Target, a bacterial Roadblock/LAMTOR2 domain-containing protein: MFQAVLKEIVENTEGGIATLLMDFEGIAVDSYSRNGAEFDISTIGAEFSVVLKSIQRAAEMLEAGPTAEVAIQAEKVTTLIRVVNNAYFVAFSMSPDANMGKARYMLRTKVPLLLKELS

Starting binder, a nanobody (VHH): EVQLVESGGGVVQPGGSLRLSCAASGFTIIRAIMYWYRQAAGIERELIASISGGGTTNYVDSVKGRFTISRDNSENTMYLQMNSLRAEDTGLYYCALQGGGTSPSDDLNRKRNDYWGQGTLVTVSS

Predicted complex (target, then binder):
Amino acid sequence: MFQAVLKEIVENTEGGIATLLMDFEGIAVDSYSRNGAEFDISTIGAEFSVVLKSIQRAAEMLEAGPTAEVAIQAEKVTTLIRVVNNAYFVAFSMSPDANMGKARYMLRTKVPLLLKELS
Amino acid sequence: EVQLVESGGGVVQPGGSLRLSCAASGFTIIRAIMYWYRQAAGIERELIASISGGGTTNYVDSVKGRFTISRDNSENTMYLQMNSLRAEDTGLYYCALQGGGTSPSDDLNRKRNDYWGQGTLVTVSS
């Protein structure tokens, strides 16, 4: 169930590489990767769980409300992280020239399907 | 806290079968990617099988077709069915979960927390 949705996000976004569904304790729920390198995406996602907690602390200091999205645009990989709820997030890695509008659309429309199964 | 407890190991003849169990607590097994590793004496642990939160399974070539990973969500337990056992399958079998327990401290040598059971011994001998 989860992997089919994660696959759909990657496969329908040009330049999509991998998706990861993970909790804020760093436990991976499921993932999909075009190249099959699940170990790398799970390790990267676990580091992001720590970073997201720090970002949320900063957002609270600004009185900004809950964090919804974090984008990391790097030379070789862009990673878009969408917070699903208080417990889970999705990390979506893509090539730096991927269509960010499409990537955000896929996350907006498909992440709710994951949320139904996480309850 | 996350705890993993393996059971089901024992002594078996070549060609025989065993079913290993990994009882999990402190998390819901259906929500996690989980792994089976084995370690023969004097050798590093090797990954042999995995199952994702959505039920996708993967196996290394040396066990493919002989071992089957599964889980029972009602018992929060993962299993490894091992058939057609060979002498080279002898070793200590661990279930594992990769967690991201890295601290937000300045200490950059913090490592990702992996959770392991204590292992269950499988001996294949005539």

The site on the target includes a loop running from F24 to A28, the strand residues V29 and D30 that follow it, and a helical surface that extends from just after D40 to K53. Residues near both ends of the target chain also contribute. Numbering is sequential along each chain and follows no antibody scheme. All structures and binding outcomes here are computed, not measured in a laboratory. Each variant is made from, and compared with, the current lead, which at first is the starting nanobody, a design with no reliably modelled position on the target.

A32V enlarges a small side chain in the binder's CDR1, where no contacts can be assigned to the alanine. Predicted binding is essentially unchanged. The complex remains uncertain with valine, and the substitution is not kept.

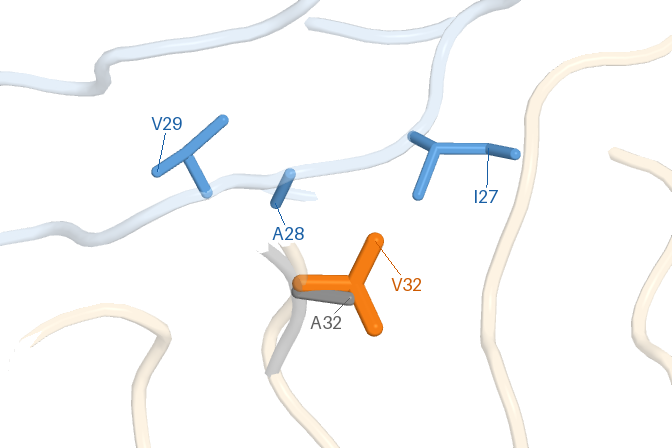
A32V, with the old side chain in gray, the new one in orange and target residues I27, A28 and V29 in blue. Dashes in these pictures mark polar contacts in a single prediction; some don't hold up in repeat predictions, and the text doesn't count them.

G54F puts an aromatic ring on a CDR2 glycine that likewise has no defined contacts. Predicted binding is reduced. The variant cannot be placed reliably either, so contacts offer no explanation, although added bulk or lost backbone freedom could be responsible.

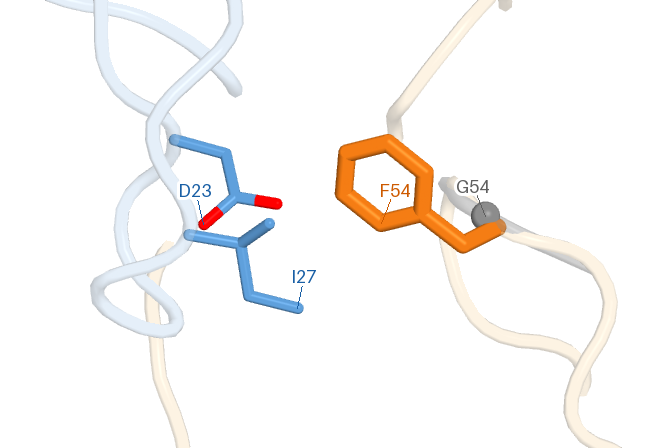
G54F near target D23 and I27, with the old binder laid onto the new pose.

G99Q gives a CDR3 glycine, also without assignable contacts, a long side chain ending in an amide. Predicted binding is greatly improved, and this variant becomes the current lead. The nanobody now adopts a defined pose, in which Q99 hydrogen-bonds to the backbone of target E25 and rests against target I27. Glutamine probably suits this loop because it offers a polar tip to the exposed backbone and a nonpolar stem to the isoleucine.

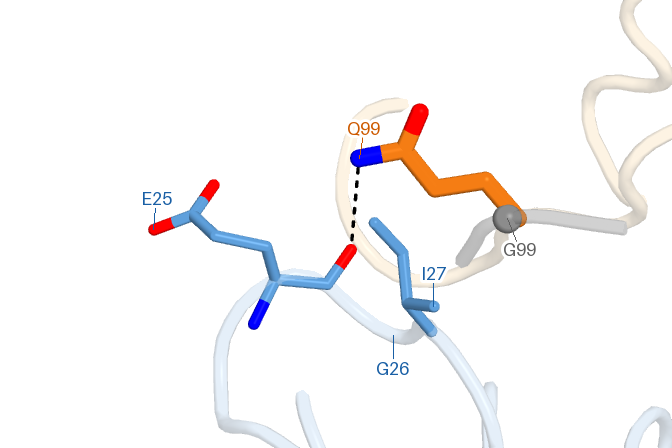
G99Q with target residues E25, G26 and I27.

N58P+L97K replaces a CDR2 asparagine that has no lasting target contact and a CDR3 leucine that lies against target I27. The pair sharply reduces predicted binding, and the pose is no longer well defined. Lysine would bring a charge to a hydrophobic contact, while proline could distort the binder's backbone, so either may be responsible.

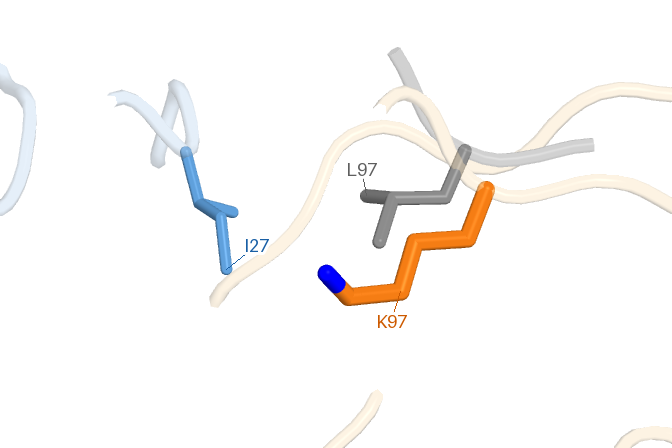
L97K beside target I27.

G53A adds a methyl group to a CDR2 residue whose backbone hydrogen-bonds to the backbone of target V29. Predicted binding is greatly reduced, and no dependable complex emerges. The close approach of the main chains may leave no room for a side chain, or the binder's turn may need a conformation that glycine adopts most easily.

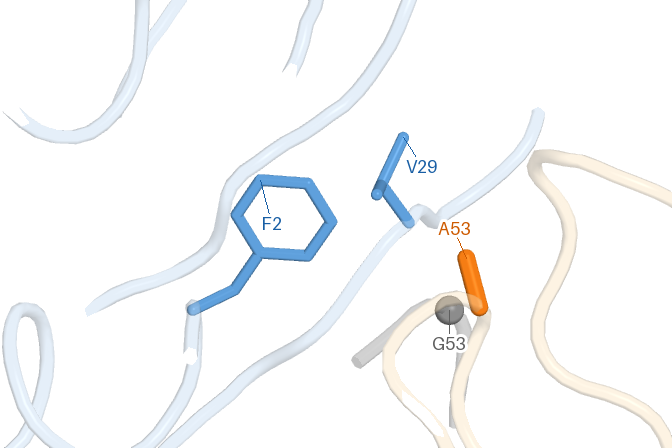
G53A with target residues F2 and V29.

Y35V shrinks a CDR1 tyrosine that has no consistent contact with the target. Predicted binding stays about the same, and the current lead keeps its tyrosine. The pose does shift: binder R31 gains a hydrogen bond to the backbone of target L118, while binder Q99 loses its contacts with target E25 and I27, and binder G100 loses its backbone bond to target G26. The new arrangement may compensate for those losses.

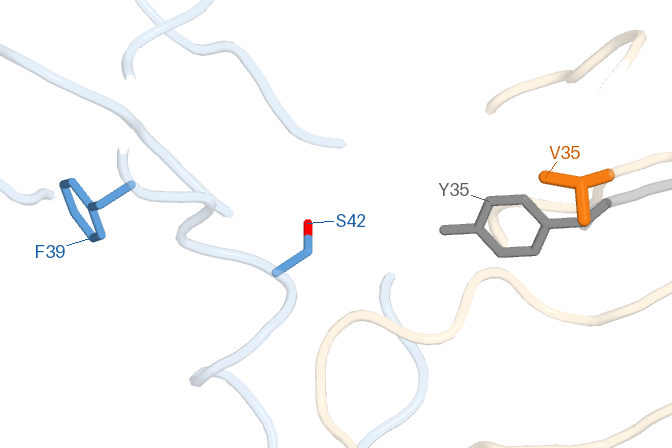
Y35V with target residues F39 and S42.

I33L+T102S makes conservative changes in CDR1 and CDR3. Binder I33 forms a backbone hydrogen bond with target A28 and packs against A28, V29 and D30, whereas binder T102 has no persistent contact in this lead. Predicted binding is reduced. L33 keeps the bond and packing with A28 but no longer engages V29 or D30, and the backbone of binder G54 loses its hydrogen bond to target D30. Leucine's different branching may fit the strand less well, though a contribution from S102 cannot be excluded.

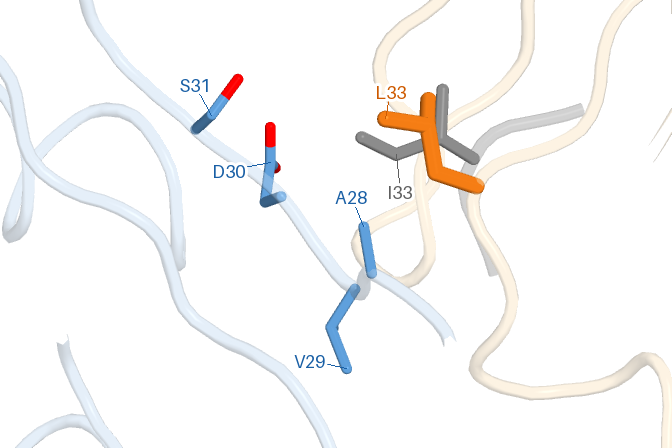
I33L with target residues A28, V29, D30 and S31.

G101V alters a CDR3 glycine that only grazes A46, S49 and V50 on the target helix. Predicted binding is improved, and the substitution is carried forward. Valine itself makes only marginal contact with A46 and V50, so the contacts do not explain the gain. Its branched side chain may restrict the loop in a useful conformation.

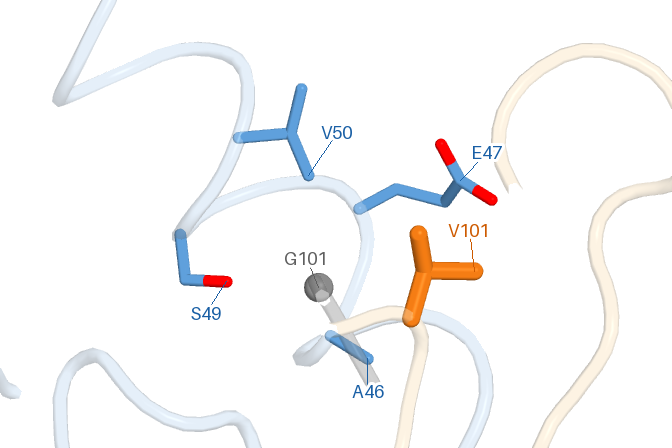
G101V with target residues A46, E47, S49 and V50.

T56N+R110Y changes a CDR2 threonine that rests on target Q3 and a CDR3 arginine that just brushes target E47. Together they improve predicted binding, and both enter the current lead. N56 preserves the Q3 contact and Y110 packs against target T43 and E47, while binder S52 stops packing against target D30. The aromatic ring's contact with the helix is a plausible source of the gain, but its effect is not separated from that of N56.

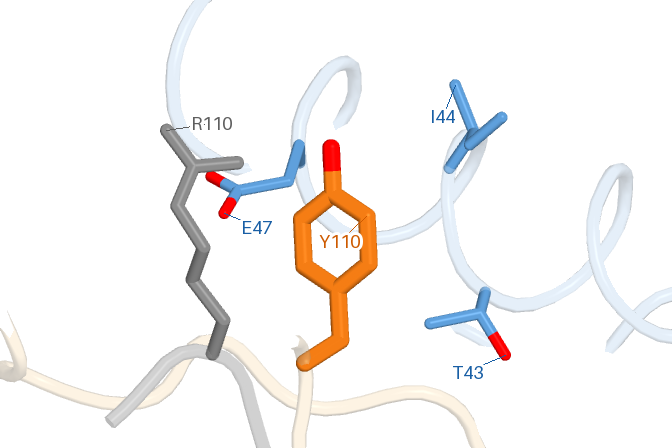
R110Y with target residues T43, I44 and E47.

In Y35P+S52D, the CDR1 tyrosine being replaced has no regular target partner, and the CDR2 serine hydrogen-bonds to target D30. Predicted binding is strongly reduced, with no reliable placement of the nanobody. An aspartate next to D30 would be expected to repel it, and proline at binder position 35 could disrupt a strand of the nanobody fold. Either or both may account for the result.

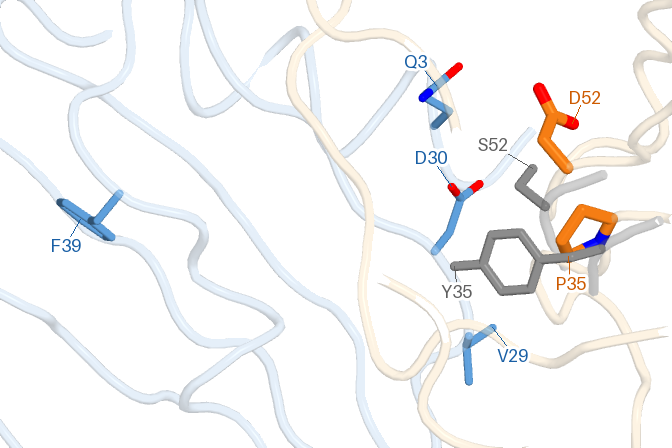
S52D and Y35P with target residues Q3, V29, D30 and F39.

S52T+Y110R adds a methyl group to the serine that bonds to target D30 and returns arginine to the position where tyrosine lies on target T43 and E47. Predicted binding is improved, making this variant the current lead. T52 keeps the hydrogen bond and also packs against D30, while R110 has no stable contact. Elsewhere, binder T102 now meets target A46, and binder R112 packs against target D40 and forms a salt bridge with it. The gain could come from the closer fit at D30, a resettled CDR3, or both.

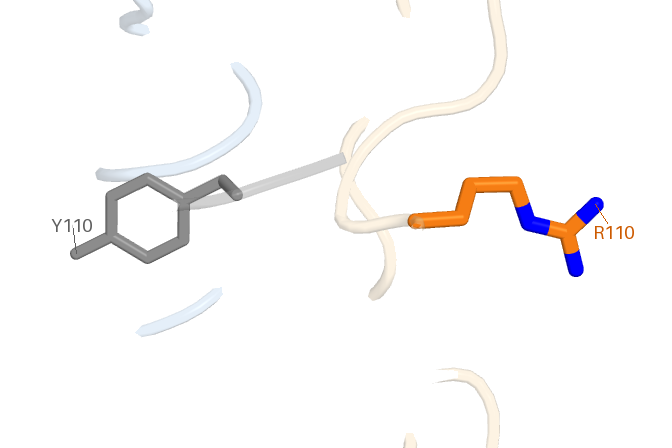
Y110R, with the old binder laid onto the new pose and no target residue close enough to be drawn.

Q99N+G100F changes adjacent CDR3 residues. Binder Q99 bonds to the backbone of target E25 and lies against G26 and I27, and binder G100 pairs its backbone with that of target G26. The result is a large reduction in predicted binding. N99 only skims E25, G26 and I27, while F100 packs against target S42, T43 and A46. Binder F27, T102 and R112 lose their packing with target I27, A46 and D40, respectively. The shorter amide may fall short of the loop, and the ring may push CDR3 out of place.

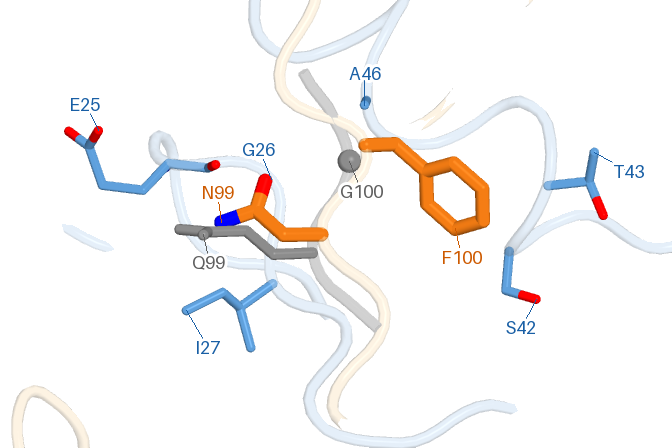
G100F and Q99N with target residues E25, G26, I27, S42, T43 and A46.

Q99G+V101A removes the glutamine side chain that engages target E25, G26 and I27, and trims the valine that lightly touches target A46 and V50. Predicted binding is greatly reduced. G99 retains only a faint contact with G26, and A101 grazes target E25, S49 and V50. Binder Q98 gains packing with target S42, but binder F27 and T102 lose theirs with target I27 and A46, and the backbone bond from binder G100 to target G26 disappears. Given the effect of G99Q alone, loss of the glutamine is the likelier cause.

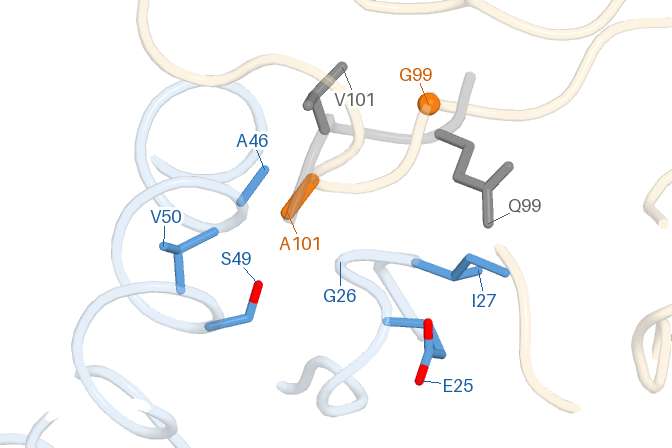
Q99G and V101A with target residues E25, G26, I27, A46, S49 and V50.

I33M puts a longer, unbranched side chain in place of the CDR1 isoleucine that backbone-bonds to target A28 and packs along A28, V29 and D30. This substitution markedly reduces predicted binding and leaves the pose uncertain. Taken with the leucine-containing variant, it suggests that hydrophobicity is not enough here and that isoleucine's branch close to the backbone matters.

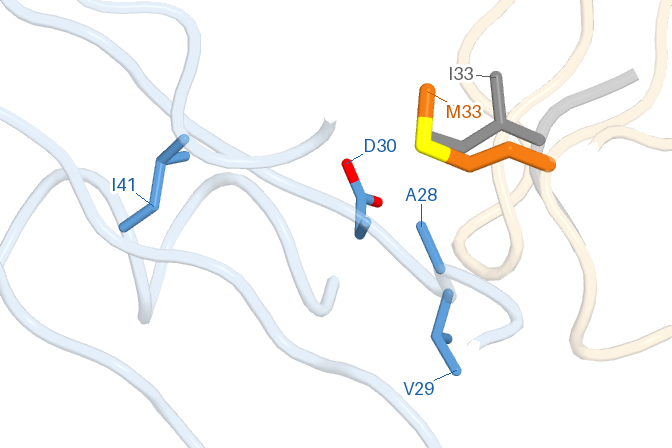
I33M with target residues A28, V29, D30 and I41.

T102V exchanges a hydroxyl for a methyl on a CDR3 residue that, in the current lead, sits against target E25, A46 and S49. Predicted binding is reduced. Valine keeps only the contact with the nonpolar A46. Because the side chains are similar in shape, the hydroxyl is probably what suits threonine to the polar E25 and S49.

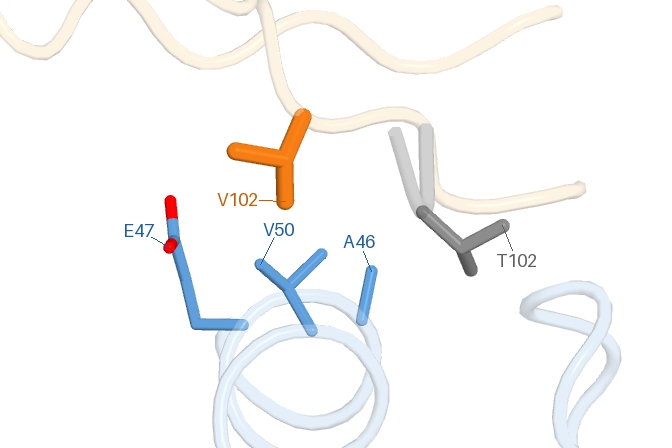
T102V near target A46, E47 and V50, with the old binder laid onto the new pose.

G100M adds a flexible side chain to the CDR3 glycine that shares a backbone hydrogen bond with target G26. Predicted binding is reduced by a wide margin. M100 keeps that bond and packs against target A46, and binder R110 gains contact with target V50. However, binder T102 loses its packing with A46, and binder R112 loses both its packing and its salt bridge with target D40. As in the variant containing F100, a side chain here appears to take the place of T102 and disturb the rest of the loop.

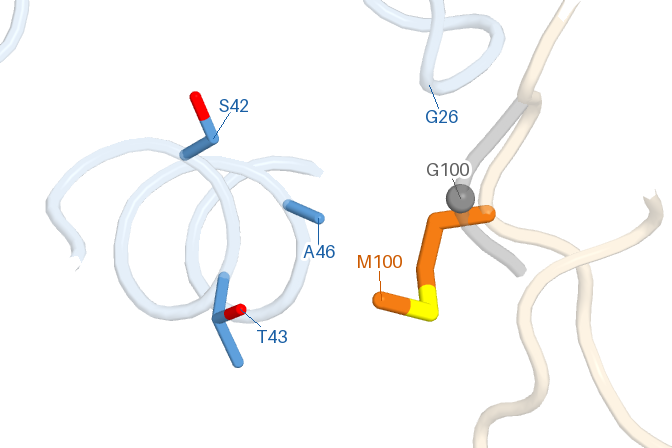
G100M with target residues G26, S42, T43 and A46.

R112K keeps the positive charge of a CDR3 arginine that packs against target D40 and S42 and forms a salt bridge with D40. Predicted binding is much reduced. K112 instead hydrogen-bonds to target T43, and binder Q99 and T102 lose their packing with target G26 and A46, respectively. Charge alone seems insufficient, and arginine's longer reach and broad guanidinium group may be needed to engage D40 and hold CDR3 in position.

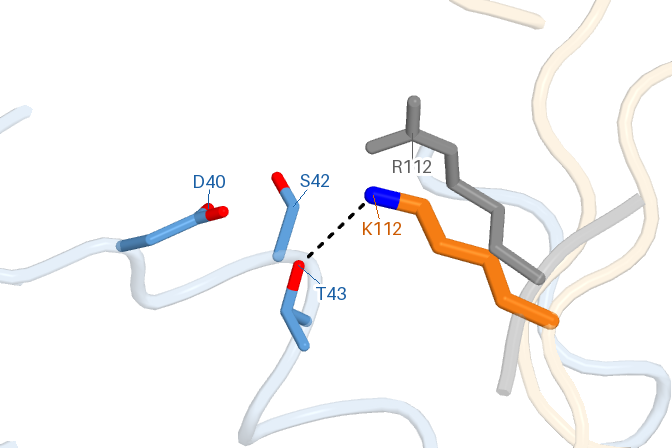
R112K with target residues D40, S42 and T43.

The best design overall is the lead produced by S52T+Y110R. It differs from the starting nanobody by S52T+T56N+G99Q+G101V, and its predicted binding is greatly improved over the start, with a confidently modelled interface.

Final binder: EVQLVESGGGVVQPGGSLRLSCAASGFTIIRAIMYWYRQAAGIERELIASITGGGNTNYVDSVKGRFTISRDNSENTMYLQMNSLRAEDTGLYYCALQQGVTSPSDDLNRKRNDYWGQGTLVTVSS

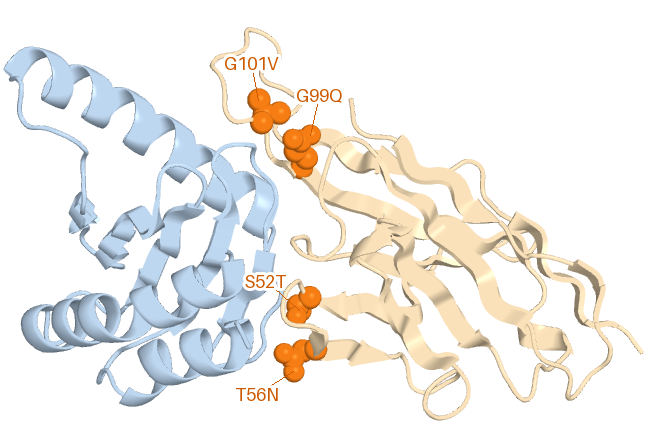
The whole final complex, with the target in pale blue, the binder in pale orange and the side chains that differ from the start as orange spheres.

The predictions favor a binder that follows the target's backbone from E25 to D30. Binder G100, I33 and G53 make main-chain hydrogen bonds with target G26, A28 and V29, respectively, while binder F27, L97 and Q99 gather around target I27. Glutamine at binder position 99 has the clearest support, and isoleucine is preferred at 33. Target D30 is best matched by a small hydroxyl-bearing residue at binder position 52, threonine in the best design, together with the backbone of binder G54.

Toward the target helix, the models favor binder V101, a threonine at 102 against target E25, A46 and S49, and an arginine at 112 paired with target D40. At the edges, binder R31 meets target F2, E117 and L118, and binder N56 rests on target Q3, although neither is varied alone.

The predictions argue against adding side chains at binder glycines 53, 54 and 100, and against seemingly conservative replacements of I33, T102 or R112. An acidic residue facing target D30, a charge facing target I27 and prolines at binder positions 35 and 58 also look unfavorable, though that evidence comes only from paired substitutions.